# Side-chain requirements at a helix and loop site on a DUF2199 protein

The site posed a problem of mixed chemistry: a binder had to cover a helix studded with both nonpolar and polar side chains while also meeting a loop bearing aromatic and acidic groups. The target was a DUF2199 domain-containing protein from Bacteroidota, possibly a single domain of it, and the binder was a 65-residue minibinder. All structures and outcomes came from computational prediction, not from an assay.

Target sequence: MPLCFGNEYPAYYYAVPPDEREQRIEYGGSWCYVDEEHFFHRGRLTIPIIDYHEDLVFNVWTTISEDNFCLRMDLWEDPNRINQEPYFGWMQTDVPTYGKTISLKTIAIEQELGLIPEIKMIEENHPLTLDQENGITFEKATAIVNEIMKIQHGKS

Starting binder: GKSKEEIRLELIESQEFYFKKIAGFSDKEVEEIKKNPKDYEFAKGIFEKHGVSDLVLDIFLKKLN

Co-folded model of the target and the binder:
């Protein structure tokens, strides 16, 4: 399962000086906040593959408002959370092969208990938004996966 | 630019890096998959063991053939 580079933390994490991170940042497996002021959560960015039985999936980070973060925590084990209105956010992960995707507009859609939210791009006319809306071919998915593996290898 | 052979070798190296360093395949597992490129069920068993999706499996096996 190929994942985005930098998937460990939201982009904002890296703006905090390393020697201040332990003091200023709280995080779990799928959430993070900085200075009790900036809140983030993981999501699944799904791109349909038209001619294949699985989708291309990225794990990404997006911002979330403090109010919506607290709501997510309150509903963490409530199966009715699936009925929530989507949560607005700004992308905090550069999705490989799509250029700069940080700060693009997103919504996060709650899923069944145990699943991180599904992320839908709502930035008009961006290639990532269009691919998510229209789907991609297996050939394009192959090119994306191969490029991700090449990027990961180059980081070593 | 790069020749087709250079591009192919770079891709192979990148895939092996992913399997060994990211997905946690042993050297032996990678070698056995490469020795048996048409044995889908054998490869699938190893991919499932390490949590690697069918998408990556199908992409990888097409590169071996």
């Amino acid at each position: 399962m190929p994942l985005c580079f930098g998937n460990e933390y939201p982009a904002y994490y890296y703006a905090v000086p390393p020697d201040e991170r332990e003091q200023r940042i709280e995080y779990g497996g799928s959430w993070c906040y900085v200075d009790e002021e900036h809140f983030f959560h993981r999501g699944r960015l799904t791109i349909p593959i038209i001619d294949y039985h699985e989708d291309l999936v990225f794990n990404v980070w997006t911002t979330i408002s403090e109010d919506n973060f607290c709501l997510r925590m309150d509903l963490w084990e409530d199966p009715n959370r699936i009925n929530q209105e989507p949560y607005f956010g700004w992308m905090q992960t550069d999705v490989p092969t799509y250029g700069k995707t940080i700060s693009l507009k997103t919504i996060a859609i709650e899923q069944e208990l145990g699943l991180i939210p599904e992320i839908k791009m709502i930035e008009e006319n961006h290639p990532l938004t269009l691919d998510q809306e229209n789907g991609i071919t297996f050939e394009k998915a192959t090119a994306i996966v191969n490029e991700i593996m090449k990027i990961q290898h180059g980081k070593s | 630019g790069k020749s087709k052979e250079e591009i192919r070798l770079e891709l192979i190296e990148s895939q092996e890096f992913y399997f060994k360093k990211i997905a946690g395949f042993s050297d032996k597992e990678v070698e056995e998959i490469k020795k048996n490129p048409k044995d889908y069920e054998f490869a699938k068993g190893i991919f499932e063991k390490h949590g690697v999706s069918d998408l990556v499996l199908d992409i990888f096996l097409k590169k071996l053939n």

Binder helix 1 lay against target residues Asn146 to His153. Binder helix 4 met target Phe138, Thr142 and Val145 and the loop around target Tyr52. Each round was compared with the reference, the best design up to that point.

## The target helix from Phe138 to His153

Round 1 introduced K62L in helix 4, where the lysine only grazed target Phe138. Predicted affinity rose, and the variant became the reference. Leu62 packed against the ring, probably a better partner for it than a charged side chain. Binder Asp54 also gained a hydrogen bond to target His53.

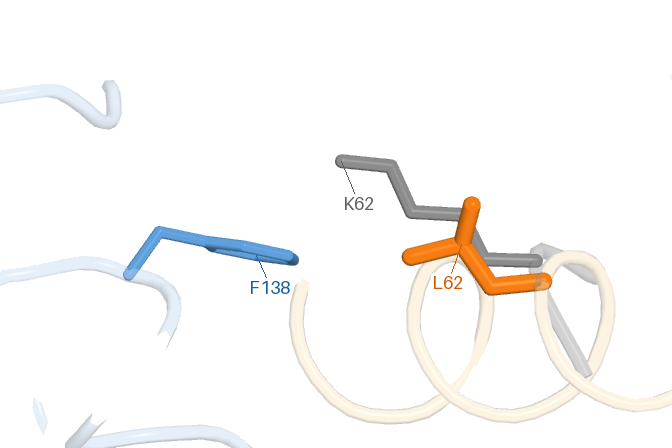
K62L beside target Phe138, with the old side chain in gray, the new one in orange and target residues in blue. Here and below, any dashes link polar atoms that lie close in one sampled model; the text follows the consensus of the predictions, so the two can differ.

In round 2, Q15V replaced a helix 1 glutamine that rested on target Met149. Predicted affinity fell sharply, and the model could not place the binder with confidence. The short, branched valine may have lacked the necessary reach.

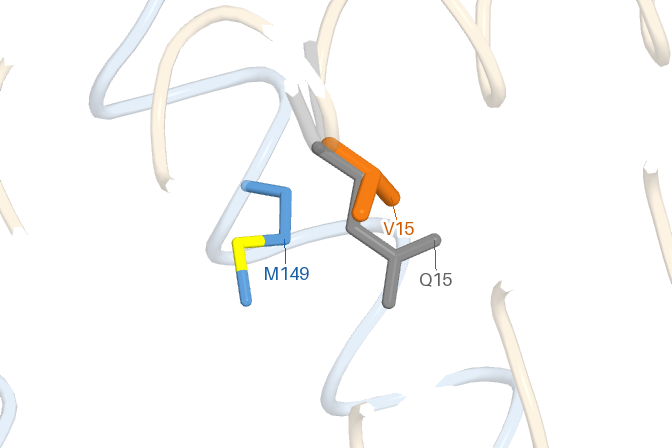
Q15V beside target Met149.

Round 3 combined F17Y+V56I. Binder Phe17 had touched target Gln152, His153 and Ser156, and binder Val56 had touched target Met149. The pair raised predicted affinity and was carried forward. Tyr17 kept the Gln152 and His153 contacts, while the larger Ile56 reached target Val145 as well as Met149. Fuller nonpolar packing may have helped, but neither mutation was tested alone.

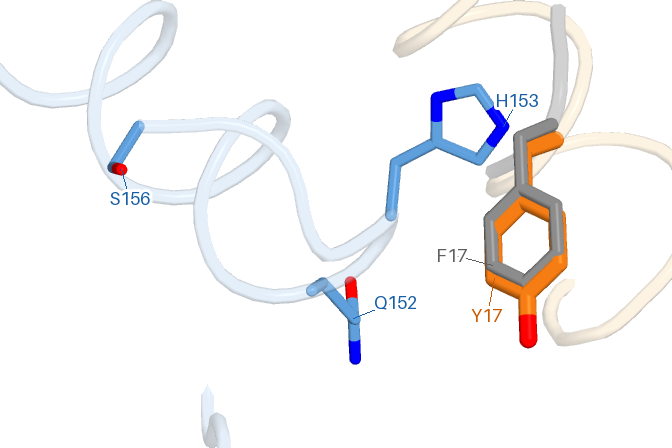
F17Y with target Gln152, His153 and Ser156.

Y18T, in round 4, replaced a helix 1 tyrosine that packed on target Met149. A large fall in predicted affinity followed, with no reliable binding pose. Methionine packs well against aromatic rings, and threonine probably offered too little surface.

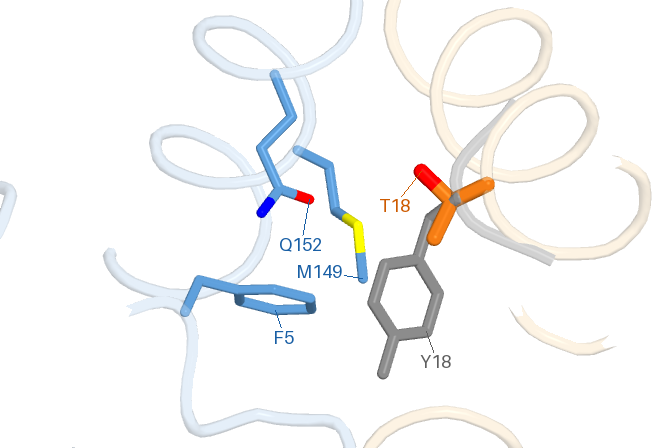
Y18T with target Phe5, Met149 and Gln152.

Round 5 tested Y18W at the same contact with target Met149. Predicted affinity held level, and Tyr18 was retained. Trp18 stayed on the methionine and hydrogen-bonded to target Gln152, although binder Ser14 lost its own Met149 contact. A second aromatic residue thus seemed acceptable, with no net benefit.

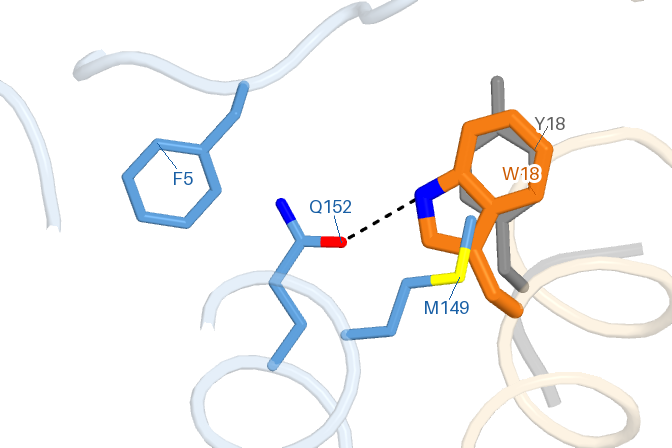
Y18W with target Phe5, Met149 and Gln152.

## Helix 4 and the surface around target Phe138 and Tyr52

Round 6 applied L62K, returning lysine to the position where leucine packed on target Phe138. Predicted affinity fell. Lys62 made no persistent contact with the target, and binder Ser14 lost a hydrogen bond to target His153. As in round 1, the nonpolar residue appeared better suited.

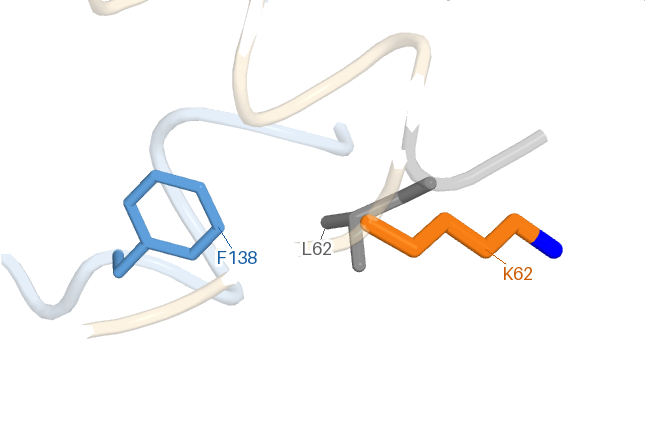
L62K beside target Phe138.

Round 7 paired D58I+I59G. Binder Asp58 had packed against and hydrogen-bonded to target Tyr52, while binder Ile59 lay on target Thr142 and Val145. Predicted affinity dropped steeply, and the pose became uncertain. Isoleucine cannot make that hydrogen bond, and glycine both removes packing and destabilizes helices, so either mutation could have been responsible.

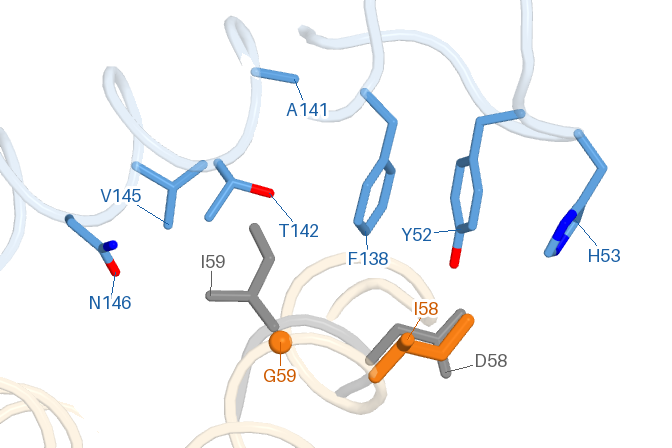
D58I+I59G laid onto the earlier design's pose, with target Tyr52, Phe138, Thr142 and Val145 among the residues drawn.

## Binder positions facing target Thr142 to His153

In round 8, Y18Q exchanged the ring on target Met149 for a flexible amide. Predicted affinity fell far below the reference, and no dependable pose emerged. Greater length than threonine apparently did not compensate for the missing ring.

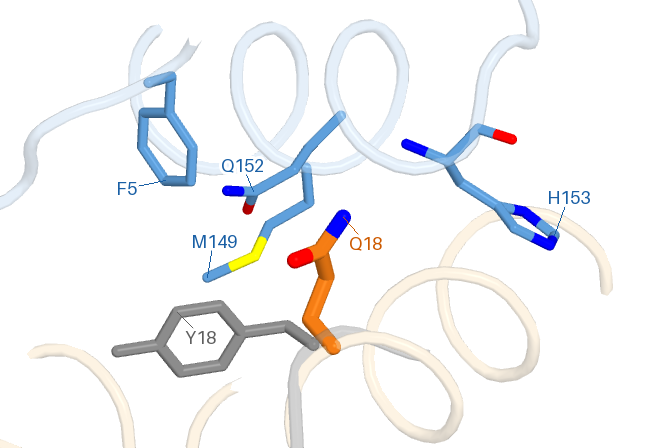
Y18Q laid onto the earlier design's pose, with target Phe5, Met149, Gln152 and His153.

Round 9 made K63V in helix 4, replacing a lysine that hydrogen-bonded to target Asn146. Predicted affinity was essentially unchanged, and the reference stood. Val63 only brushed Asn146, which now formed a hydrogen bond with binder Gln15, perhaps offsetting the loss. Binder Leu62 left target Phe138.

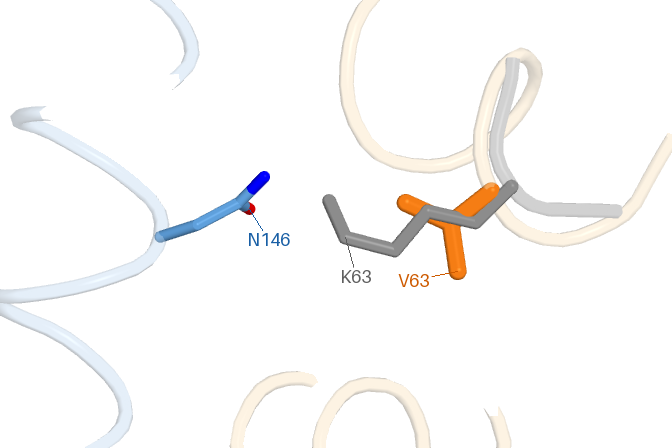
K63V beside target Asn146.

S14P, in round 10, altered a helix 1 serine that packed on target Met149, Lys150 and His153 and hydrogen-bonded to the histidine. The fall in predicted affinity was large. Pro14 touched the same residues without the hydrogen bond, and binder Asp54 lost contacts with target His53 and Glu54. Proline lacks a backbone NH and probably also strained the helix.

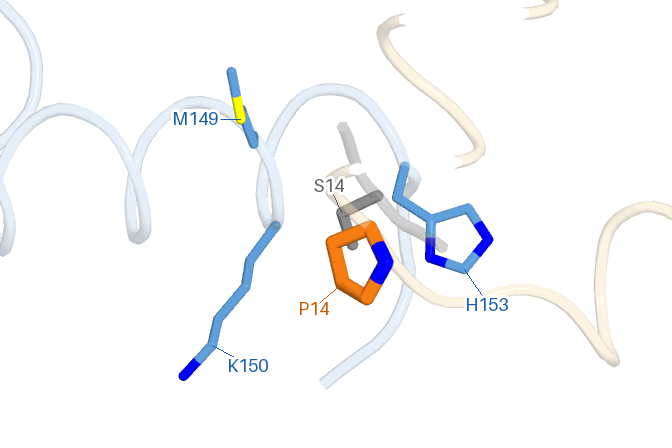
S14P with target Met149, Lys150 and His153.

Round 11 introduced K63F, again replacing the lysine bonded to target Asn146. Predicted affinity rose substantially, making this the new reference. Phe63 packed on target Thr142, binder Gln15 bonded to Asn146, and binder Leu62 lost contact with target Phe138. Valine had produced those last two shifts without benefit, so the ring's packing on Thr142 was the likelier cause.

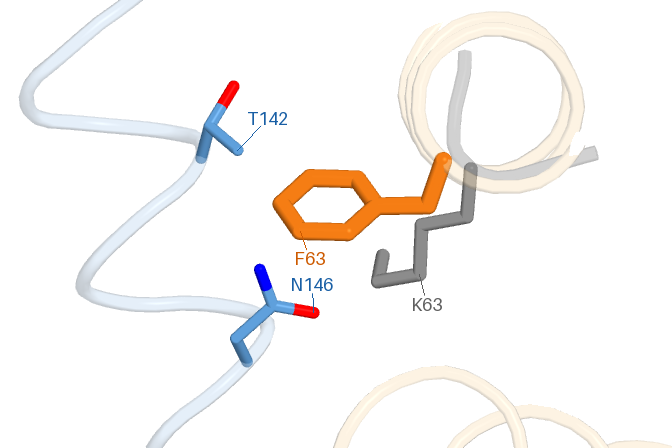
K63F with target Thr142 and Asn146.

Round 12 joined S14P+Y18W. Both original residues had packed on target Met149, and the serine also touched target Lys150 and bonded to target His153. Predicted affinity declined sharply. Trp18 reached target Met1 and Phe5 and bonded to target Gln152, but the His153 bond disappeared, as did binder Gln15's contacts with target Asn146 and Met149. The earlier single mutations pointed to proline as the main liability.

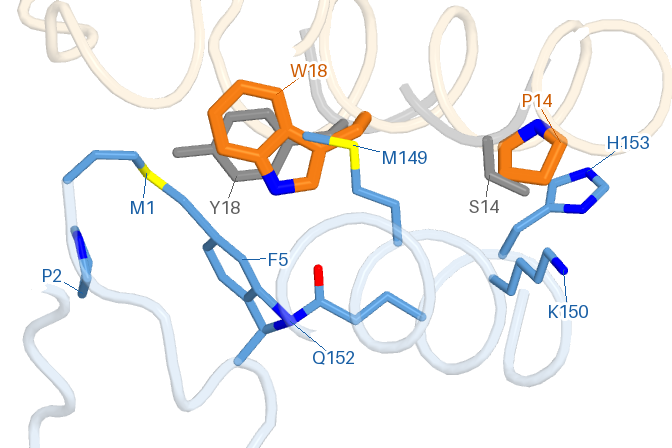
S14P+Y18W with target Met1, Phe5, Met149, Lys150, Gln152 and His153 among the residues drawn.

In round 13, Q15S shortened the glutamine that now bonded to target Asn146 and packed on target Met149. Predicted affinity fell by a wide margin. Ser15 lost the bond and scarcely reached the methionine. Together with the valine result, this suggested that the position needed a longer side chain.

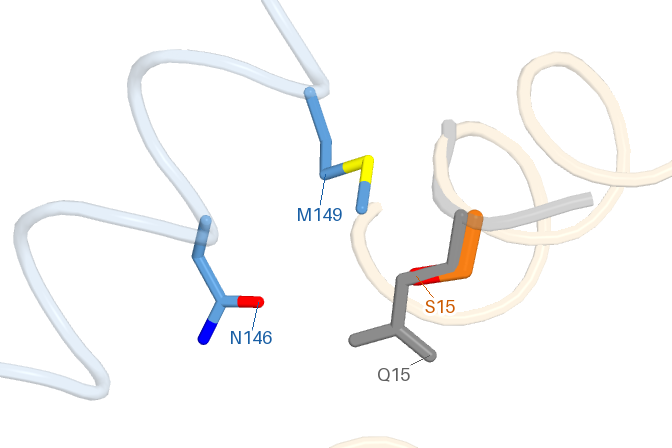
Q15S with target Asn146 and Met149.

Round 14 tested Y18W+F63L, changing the rings on target Met149 and Thr142, respectively. The result was a steep fall in predicted affinity. Trp18 contacted target Cys4, Met149 and Gln152, whereas Leu63 left Thr142 and merely skimmed target Asn146. Because Y18W had been neutral in an earlier reference, loss of the ring at 63 was the more plausible cause, though F63L was not tested alone.

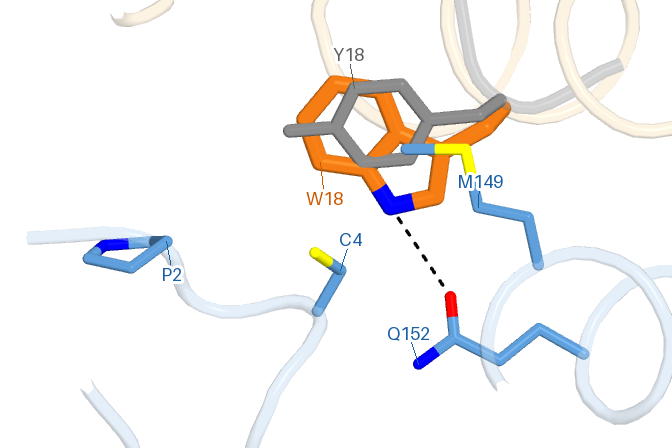
Y18W with target Pro2, Cys4, Met149 and Gln152.

## The two ends of the target's helical patch

Round 15 made E13L in helix 1, where the glutamate formed a salt bridge with target Lys155, in the loop beyond the target helix. Predicted affinity decreased. Leu13 made only a glancing contact with target His153, which probably could not replace the charge pair.

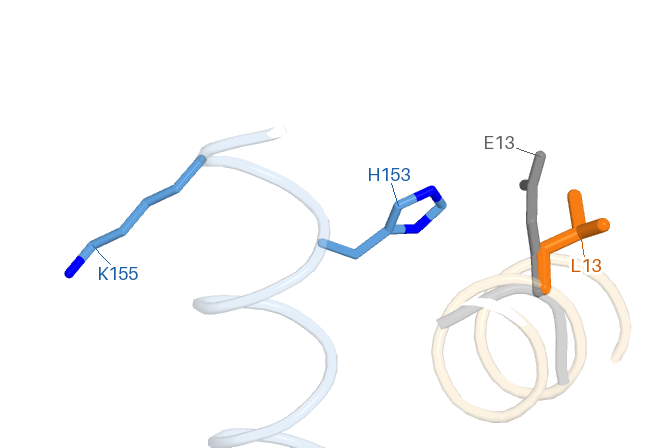
E13L with target His153 and Lys155.

F63Y, in round 16, added a hydroxyl to the ring lying on target Thr142. Predicted affinity stayed about the same, so Phe63 was kept. Tyr63 preserved the packing and added a hydrogen bond to target Asn146. The ring seemed to matter more than the extra bond.

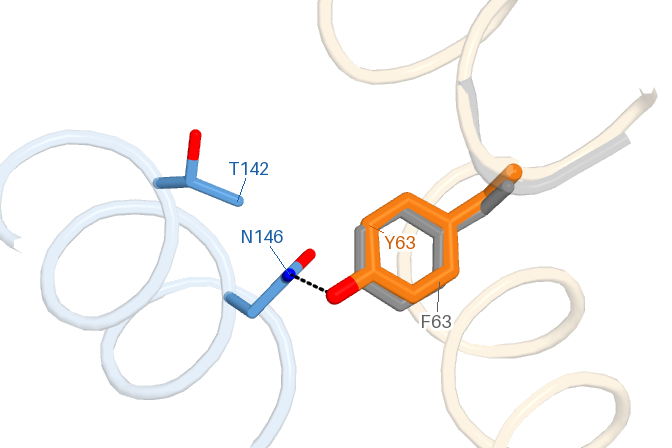
F63Y with target Thr142 and Asn146.

Round 17 applied Y17T to the tyrosine packed against target Gln152 and His153. Predicted affinity fell markedly. Thr17 touched and hydrogen-bonded to His153, but binder Ser14 lost its bond to that residue, and both binder positions 17 and 22 lost contact with Gln152. A small polar group apparently could not cover the surface that a ring did.

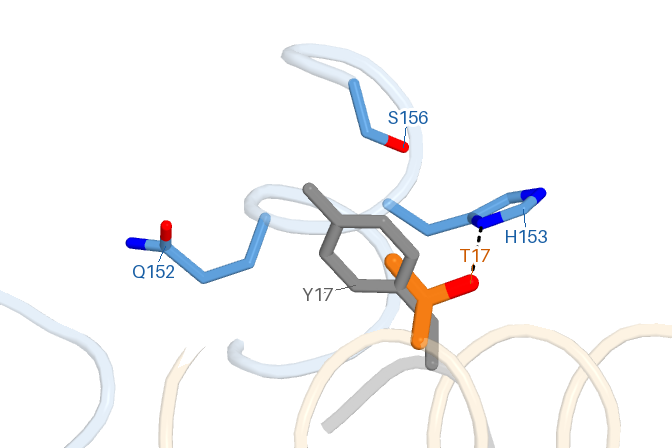
Y17T with target Gln152, His153 and Ser156.

In round 18, Y18L put an aliphatic side chain in place of the tyrosine on target Met149. Predicted affinity dropped heavily, and the binder's placement was unresolved. Hydrophobicity alone seemed insufficient, since only tyrosine and tryptophan had supported a pose among the residues tried here.

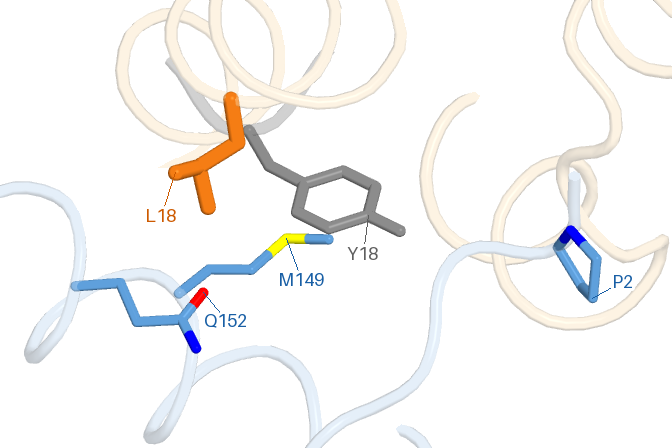
Y18L with target Pro2, Met149 and Gln152.

## The resulting interface

The best design was the round 11 variant, carrying F17Y+V56I+K62L+K63F. Its interface was modelled with confidence, and its predicted affinity was far above that of the starting binder.

Best binder: GKSKEEIRLELIESQEYYFKKIAGFSDKEVEEIKKNPKDYEFAKGIFEKHGVSDLILDIFLLFLN

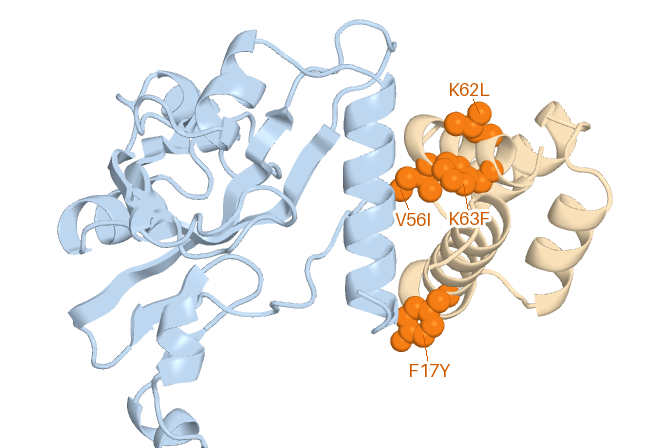
The whole final complex, with the target in pale blue, the binder in pale orange and side chains that differ from the start as orange spheres.

The predictions favored aromatic side chains at three binder positions: 17 against target Gln152 and His153, 18 against target Met149, and 63 against target Thr142. Around these they favored specific polar partners, with binder Glu13 paired to target Lys155, binder Ser14 bonded to target His153, and binder Gln15 spanning target Asn146 and Met149.

On helix 4, the favored arrangement kept Asp58 on target Tyr52 and Ile59 on target Thr142 and Val145, although these were only tested together. Binder Ile56 added packing on target Met149. Binder Asp54 and Leu55 held the target's Tyr52 loop through backbone hydrogen bonds and packing, but were never varied. Leucine was preferred to lysine at binder position 62, though its contact with target Phe138 was absent from the best design.

The predictions argued against non-aromatic replacements for the three rings, short side chains at binder position 15, proline at 14 and loss of the charge at 13. An added hydrogen bond brought no predicted gain when a ring was already in place, and did not make up for removing one.